Side-chain changes in a nanobody directed at rabbit CD86

The target is the Ig-like V-type domain of rabbit T-lymphocyte activation antigen CD86.

Target sequence: NKTADLPCQFTNSQSRSLSELVVFWQDQERLVLYELFLGREKPDNVDPKYIGRTSFDQESWNLQLHNVQIKDKGVYQCFVHHRGAKGLVPIYQMN

Starting nanobody, numbered sequentially along the chain: EVQLVESGGGVVQPGGSLRLSCVASRITYKIYMMAWYRQTPGNQRDWLATIFLGGSTDYADSVKGRFTVSRDNAKNTVYLQMNSLRPEDTALYYCRDDPDGYWGQGTLVTVSS

This is the structural model for those sequences.
């Protein structure tokens, strides 16, 4: 019953509300583990292999992946998009 | 590795319209976040619009109301409908797979009288 931490190393220097951000995690095959779309969780876009396996902490910006198996080993990335702004902040890795 | 190919560029008069396409190939997944950029000589690429997997969109103020982005997930294709074109819209237009930063090769749009 192991849990891995997938922190999002995003610095919210402009103190933007979560309602202005799109935050999502992807594995190295581009499958979505978790999505927070403008402050709302969006389970519809989460890949079936991750449904029910994640917990997100808004204060620490940490995503936990539960029930980790050997096949979950790999690179994970967090992306943050600011509404009305260019650019993404890619983050993260887990071994 | 994803391959992005833009098309639909050309020459058009001010006030005219063009529809650009961006086809993504060599992938088995759906791209979560696709964006359009444009670039004029000597300048960095400017973000124009983003479309997300669920169909939601976000636009730069300079094109809001004139450009519309849409996607056809079955074809891994994103479109940019450009209306009320102005000479300052002349540029190379690029699509981008923003999560991973892959770029297409660009399609040229020229707006001139």
């Amino acid at each position: 019953n192991k849990t891995a931490d997938l922190p999002c190393q995003f610095t919210n220097s402009q103190s933007r509300s979560l309602s202005e951000l799109v935050v999502f995690w992807q594995d190295q095959e581009r499958l979505v583990l978790y999505e927070l779309f403008l402050g709302r969780e969006k389970p519809d876009n989460v890949d079936p292999k991750y449904i029910g396996r994640t917990s997100f902490d808004q204060e620490s910006w940490n995503l936990q992946l539960h029930n980790v198996q050997i096949k979950d080993k790999g690179v994970y990335q967090c992306f943050v998009h600011h509404r009305g702004a260019k650019g993404l902040v890619p983050i993260y890795q887990m071994n | 590795e994803v391959q992005l190919v833009e098309s639909g560029g050309g020459v058009v008069q001010p006030g005219g319209s063009l529809r650009l396409s961006c086809v993504a190939s060599r992938i088995t997944y759906k791209i979560y976040m696709m964006a359009w950029y444009r670039q004029t000589p000597g300048n960095q690429r400017d973000w124009l619009a983003t479309i997300f997997l669920g169909g939601s969109t976000d636009y730069a103020d300079s094109v809001k109301g004139r450009f519309t982005v849409s996607r056809d997930n079955a074809k891994n294709t994103v479109y940019l409908q450009m209306n009320s074109l102005r000479p300052e819209d002349t540029a190379l237009y690029y699509c981008r797979d923003d999560p991973d930063g892959y770029w297409g090769q660009g399609t040229l749009v020229t707006v001139s009288s």

All structures and binding changes here are computed from predicted interfaces, not measured.

Variant 1. The starting binder, the first template, has aspartate 58 changed to asparagine and aspartate 97 to tyrosine. Asp58, in CDR2, lies against target Arg83 and hydrogen-bonds to the Gly84 backbone; Asp97, in CDR3, has no stable contact. The pair is predicted to weaken binding. No reliable pose emerges, possibly because a negative charge near target Arg83 is lost.

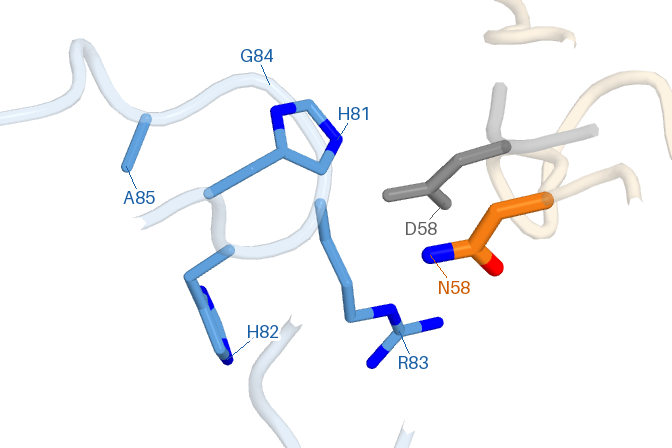
Aspartate 58 to asparagine near target Arg83 and Gly84, with the old side chain gray, the new one orange and target residues blue. Here and below, any dashes link polar atoms that lie close in one sampled model; the discussion ignores those that don't recur across predictions.

Variant 2. In CDR1, tyrosine 29 changes to threonine and tyrosine 32 to asparagine. Tyr29 rests on target Arg30, while Tyr32 contacts target Val22 and Phe24 and hydrogen-bonds to Glu35. Predicted binding is essentially unchanged, and the template stays. Thr29 only grazes Arg30, but Asn32 keeps the Phe24 contact and bonds to target Gln26, which may offset the lost rings.

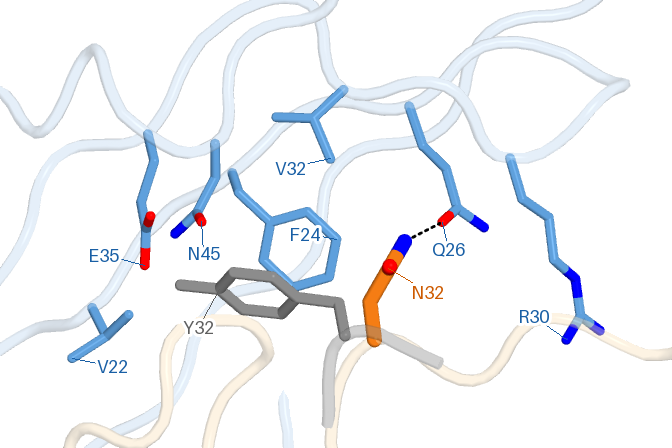
Tyrosine 32 to asparagine, with target Phe24, Gln26 and Glu35.

Variant 3. Tyrosine 32 changes to arginine and aspartate 58 to glycine, replacing the partners of target Phe24 and Glu35 and of Arg83 and Gly84, respectively. This is expected to be a much weaker binder. The model cannot place it with confidence, so neither change can be singled out.

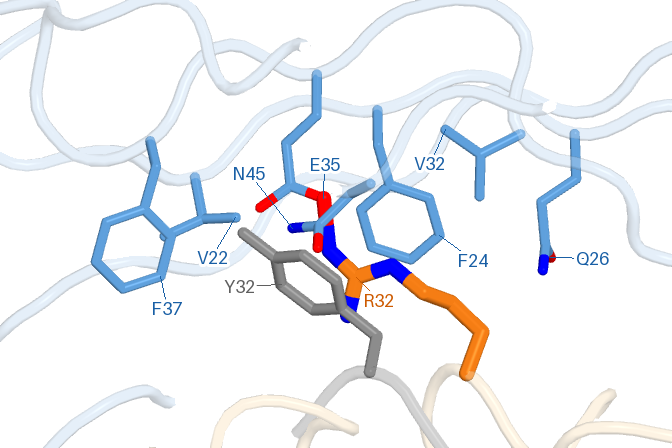
Tyrosine 32 to arginine, with target Val22, Phe24 and Glu35.

Variant 4. Tyrosine 32 changes to threonine and phenylalanine 52, in CDR2, to methionine. Both rings touch target Val22, with Tyr32 also reaching Phe24 and Glu35, and Phe52 reaching Phe37 and His81. The modelled interaction gets stronger, and this variant becomes the template. Thr32 contacts Phe24 and hydrogen-bonds to target Gln26 and Arg30, while Met52 spans Val22, Phe24, Glu35 and Phe37. A small polar residue and a flexible nonpolar one may together fit this face of the target's strands better than two rings.

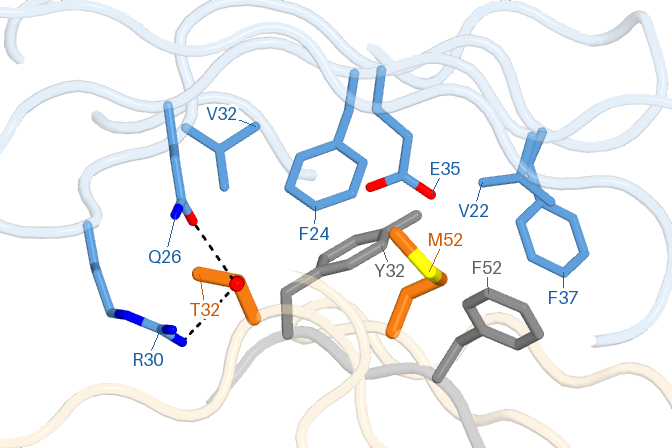
Tyrosine 32 to threonine and phenylalanine 52 to methionine, with target Val22, Phe24, Gln26, Arg30 and Phe37.

Variant 5. Tyrosine 29 changes to valine and methionine 52 to proline. In this template Tyr29 hydrogen-bonds to target Arg30, and Met52 covers the patch around Phe24 and Phe37. The result is a large predicted loss. The binder shifts, Val29 has no lasting contact and Pro52 only brushes target His81. Proline probably cannot fill methionine's space and may distort CDR2.

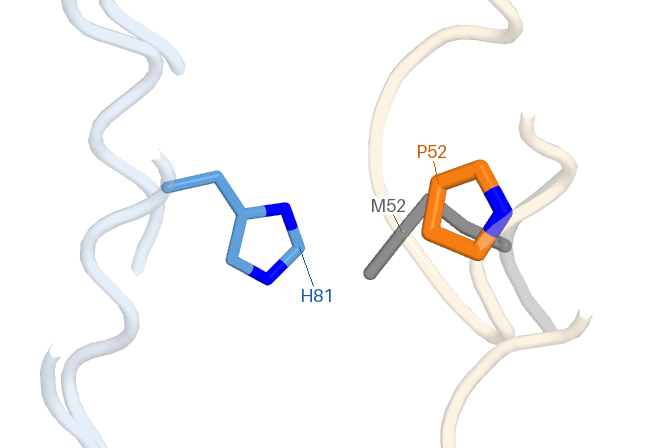
Methionine 52 to proline near target His81, with the old binder laid onto the new pose.

Variant 6. Tyrosine 29 changes to leucine and aspartate 100, in CDR3, to glycine. Both old residues engage target Arg30, Asp100 through a salt bridge. The changes are expected to hurt. In a shifted pose, Leu29 makes no consistent contact, Gly100 hardly reaches Arg30, and binder Thr32 leaves target Phe24. Removing two polar partners of Arg30 at once is a plausible cause.

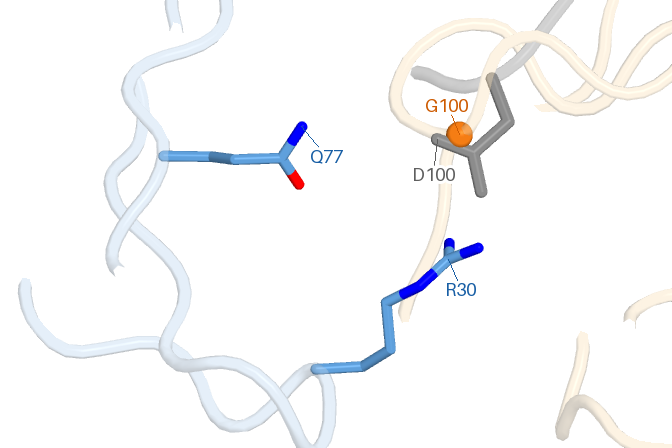
Aspartate 100 to glycine, with target Arg30 and Gln77.

Variant 7. Methionine 52 changes to histidine and aspartate 58 to glutamine. Met52 lies across target Val22, Phe24, Glu35 and Phe37; Asp58 now touches target Leu38 and forms a salt bridge with Arg83. Binding is predicted to weaken sharply, and no dependable pose remains. Glutamine cannot supply the charge, and histidine may be too polar for the largely nonpolar patch.

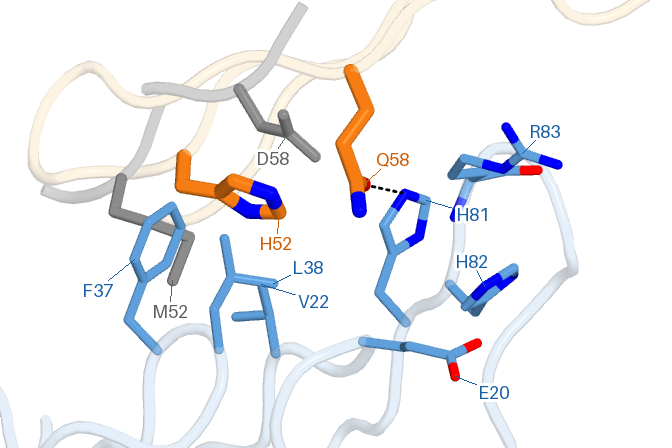
Methionine 52 to histidine and aspartate 58 to glutamine, with target Val22, Phe37, Leu38 and Arg83.

Variant 8. In CDR2, serine 56 changes to methionine and aspartate 58 to tryptophan. Ser56 sits against target Phe37, and Asp58 pairs with Arg83. The modelled interaction gets much weaker. The pose is uncertain, though added bulk and the missing charge are both possible causes.

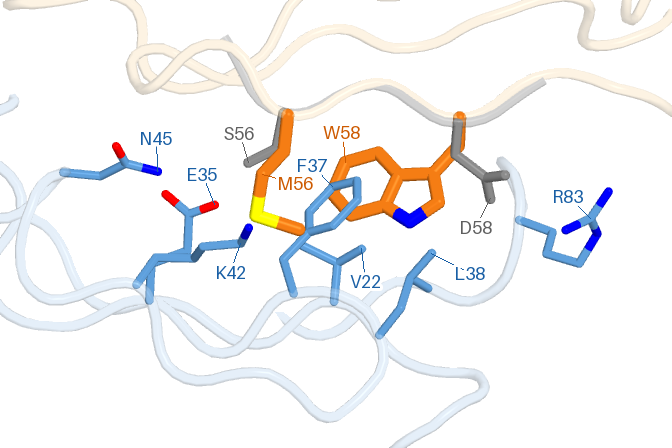
Serine 56 to methionine and aspartate 58 to tryptophan near target Phe37, Leu38 and Arg83, with the variant laid onto the template's pose.

Variant 9. Methionine 33, a CDR1 residue touching target Val22, Phe24 and His81, changes to phenylalanine, and serine 56, beside Phe37, changes to threonine. A large loss is predicted. Thr56 keeps Phe37 and Phe33 keeps Phe24 and His81, but binder Met52 loses both target phenylalanines. The stiffer or branched replacements may crowd it out.

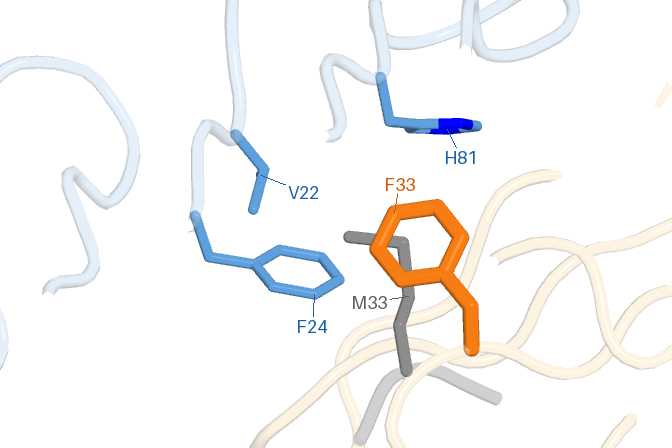
Methionine 33 to phenylalanine, with target Val22, Phe24 and His81.

Variant 10. Serine 56 and glycine 101 both change to tyrosine. Ser56 contacts target Phe37, whereas Gly101, in CDR3, has no regular partner. The pair is expected to hurt considerably. Tyr56 reaches target Val22 and Phe37 and Tyr101 reaches Ile91, but the binder moves, separating its Met52 from Phe37 and Met33 from Val22. The new rings appear to gain contacts at the expense of existing ones.

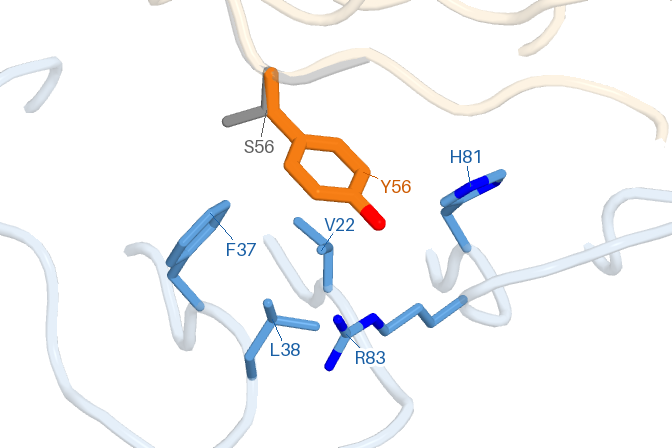
Serine 56 to tyrosine near target Val22 and Phe37, with the old binder laid onto the new pose.

Variant 11. Isoleucine 31, in CDR1, changes to leucine and aspartate 98, in CDR3, to arginine. They make only glancing contact with target Arg30 and His81, respectively. The changes are predicted to strengthen binding, and both enter the template. Leu31 remains marginal, while Arg98 lies against target Phe24, Arg30 and Phe79 and hydrogen-bonds to Gln26. Its long side chain may gain enough contact to outweigh the like charge of Arg30, although its effect is not isolated.

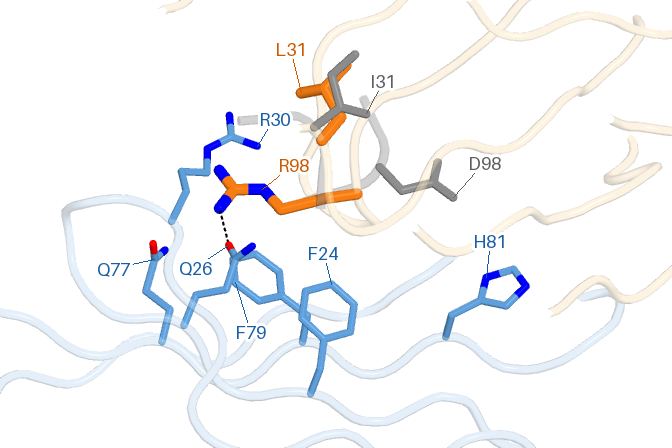
Isoleucine 31 to leucine and aspartate 98 to arginine, with target Phe24, Gln26, Arg30 and Phe79.

Variant 12. In CDR2, threonine 50 changes to serine and serine 56 to tyrosine. Thr50 hydrogen-bonds to target His81 in this template, and Ser56 touches Phe37. This is expected to be a weaker binder. Ser50 scarcely meets His81, and Tyr56 contacts target Phe37 and Leu38. The pose again moves, breaking the bond from binder Thr32 to Gln26, which suggests that a ring at 56 is hard to accommodate.

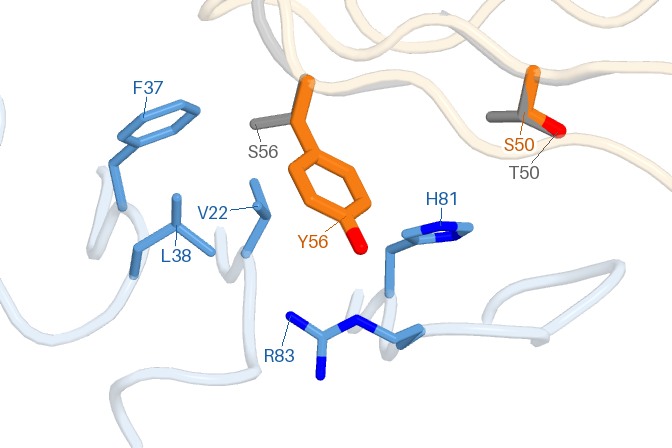
Threonine 50 to serine and serine 56 to tyrosine near target Phe37, Leu38 and His81, with the old binder laid onto the new pose.

Variant 13. Methionine 33 changes to phenylalanine and aspartate 58 to tyrosine. Met33 contacts target Phe24 and His81, and Asp58 contacts Leu38 and pairs with Arg83. Predicted binding falls steeply, with no trustworthy pose. Both positions have already featured in predicted losses, so either change could be responsible.

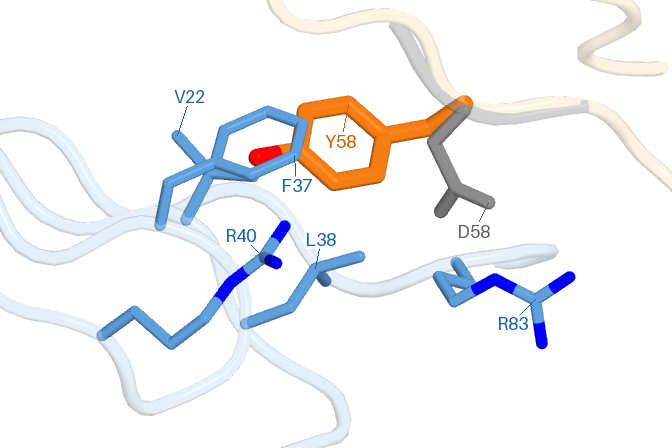
Aspartate 58 to tyrosine near target Leu38 and Arg83, with the variant laid onto the template's pose.

Variant 14. Threonine 32 changes to aspartate and aspartate 58 to phenylalanine. Thr32 touches target Phe24 and Val32 and bonds to Gln26; Asp58 holds the salt bridge to Arg83. The modelled interaction gets far weaker, and the binder has no well-defined placement. Besides the lost charge at 58, a carboxylate beside nonpolar target residues may be costly.

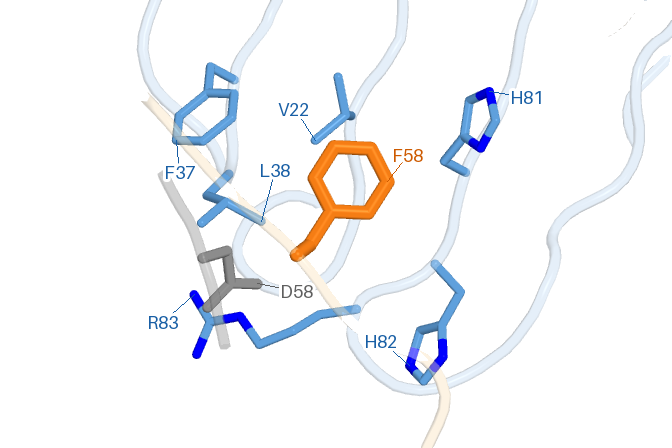
Aspartate 58 to phenylalanine, with target Phe37, Leu38 and Arg83.

Variant 15. Serine 56 changes to glycine and its CDR2 neighbour threonine 57 to isoleucine. Ser56 rests on target Phe37, which Thr57 only skims. The outcome is a predicted loss. Neither new residue makes much contact with Phe37, suggesting that serine provides useful contact despite its small size.

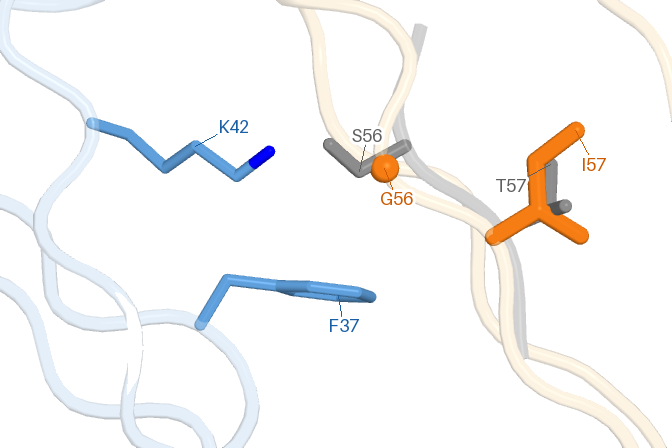
Serine 56 to glycine and threonine 57 to isoleucine, with target Phe37 and Lys42.

Variant 16. Glycine 54, in CDR2, changes to lysine and aspartate 100 to asparagine. Gly54 is just within reach of target Asn45, and Asp100 now lies on Phe79 without its earlier salt bridge. The changes are expected to help, and this variant becomes the template. Lys54 contacts Asn45 and hydrogen-bonds to the target's Val46 backbone, while Asn100 only grazes Arg30. The pose shifts, giving binder Ser56 a bond to target Glu35 but costing the bonds from Tyr29 to Arg30 and Thr50 to His81. Better anchoring of CDR2 may explain the gain, though Asn100 could also contribute.

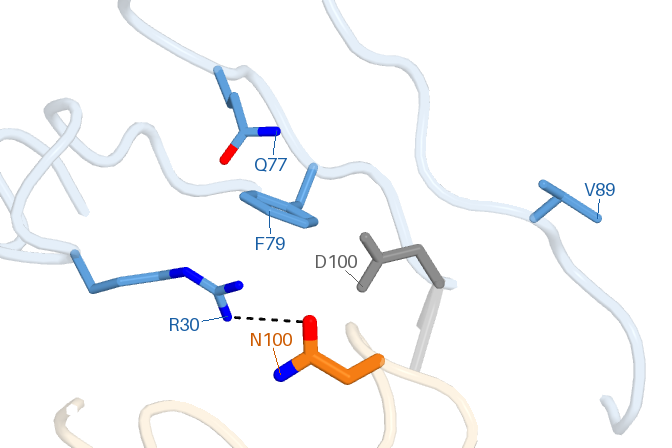
Aspartate 100 to asparagine, with target Arg30, Gln77 and Phe79.

Variant 17. Lysine 54 changes to arginine and serine 56 to isoleucine. Lys54 engages target Asn45 and Val46, while Ser56 touches Phe37 and hydrogen-bonds to Glu35 and Asn45. The pair is predicted to weaken binding. In a different pose, Arg54 forms salt bridges with target Glu35 and Asp44, and Ile56 contacts Phe37, Leu38 and Arg83. These additions apparently fail to compensate for the original hydrogen bonds.

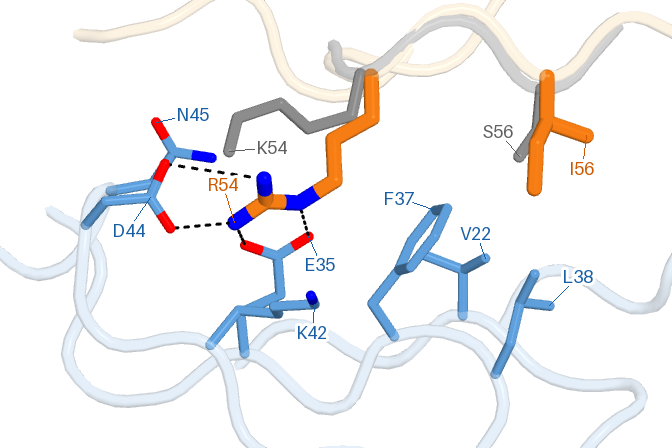
Lysine 54 to arginine and serine 56 to isoleucine near target Glu35, Phe37, Asp44 and Asn45, with the old binder laid onto the new pose.

The best design overall is variant 16, which carries Leu31, Thr32, Met52, Lys54, Arg98 and Asn100. It is expected to be a much stronger binder than the starting nanobody, and its interface is modelled with confidence.

Final sequence: EVQLVESGGGVVQPGGSLRLSCVASRITYKLTMMAWYRQTPGNQRDWLATIMLKGSTDYADSVKGRFTVSRDNAKNTVYLQMNSLRPEDTALYYCRDRPNGYWGQGTLVTVSS

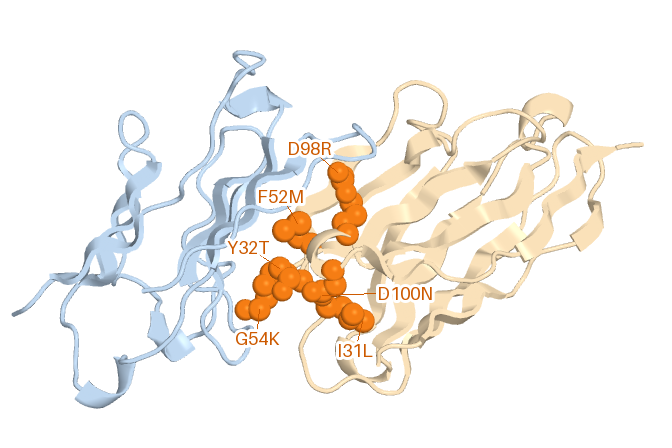
The final complex, with the target pale blue, the binder pale orange and side chains that differ from the start as orange spheres.

The predictions favor flexible nonpolar side chains over target Val22, Phe24, Phe37 and His81, supplied by binder Met33 and Met52, with Pro99 against Phe24 and Phe79. Around these, they favor a small neutral polar residue at binder position 32 for target Gln26, serine at 56 for Glu35 and Asn45, and aspartate at 58 for Arg83. Long basic side chains reach the target's loops: binder Lys54 bonds to the Val46 backbone, and Arg98, in the final pose, to the backbone of His82, Arg83 and Ala85.

The predictions disfavor replacing binder Asp58, since every such variant loses a reliable pose, and replacing Ser56, whether with something larger or with glycine. Phenylalanine at 33, proline or histidine at 52 and a charge at 32 also appear only in predicted losses. Because all changes come in pairs, the repeated patterns at 56 and 58 are the firmest guidance.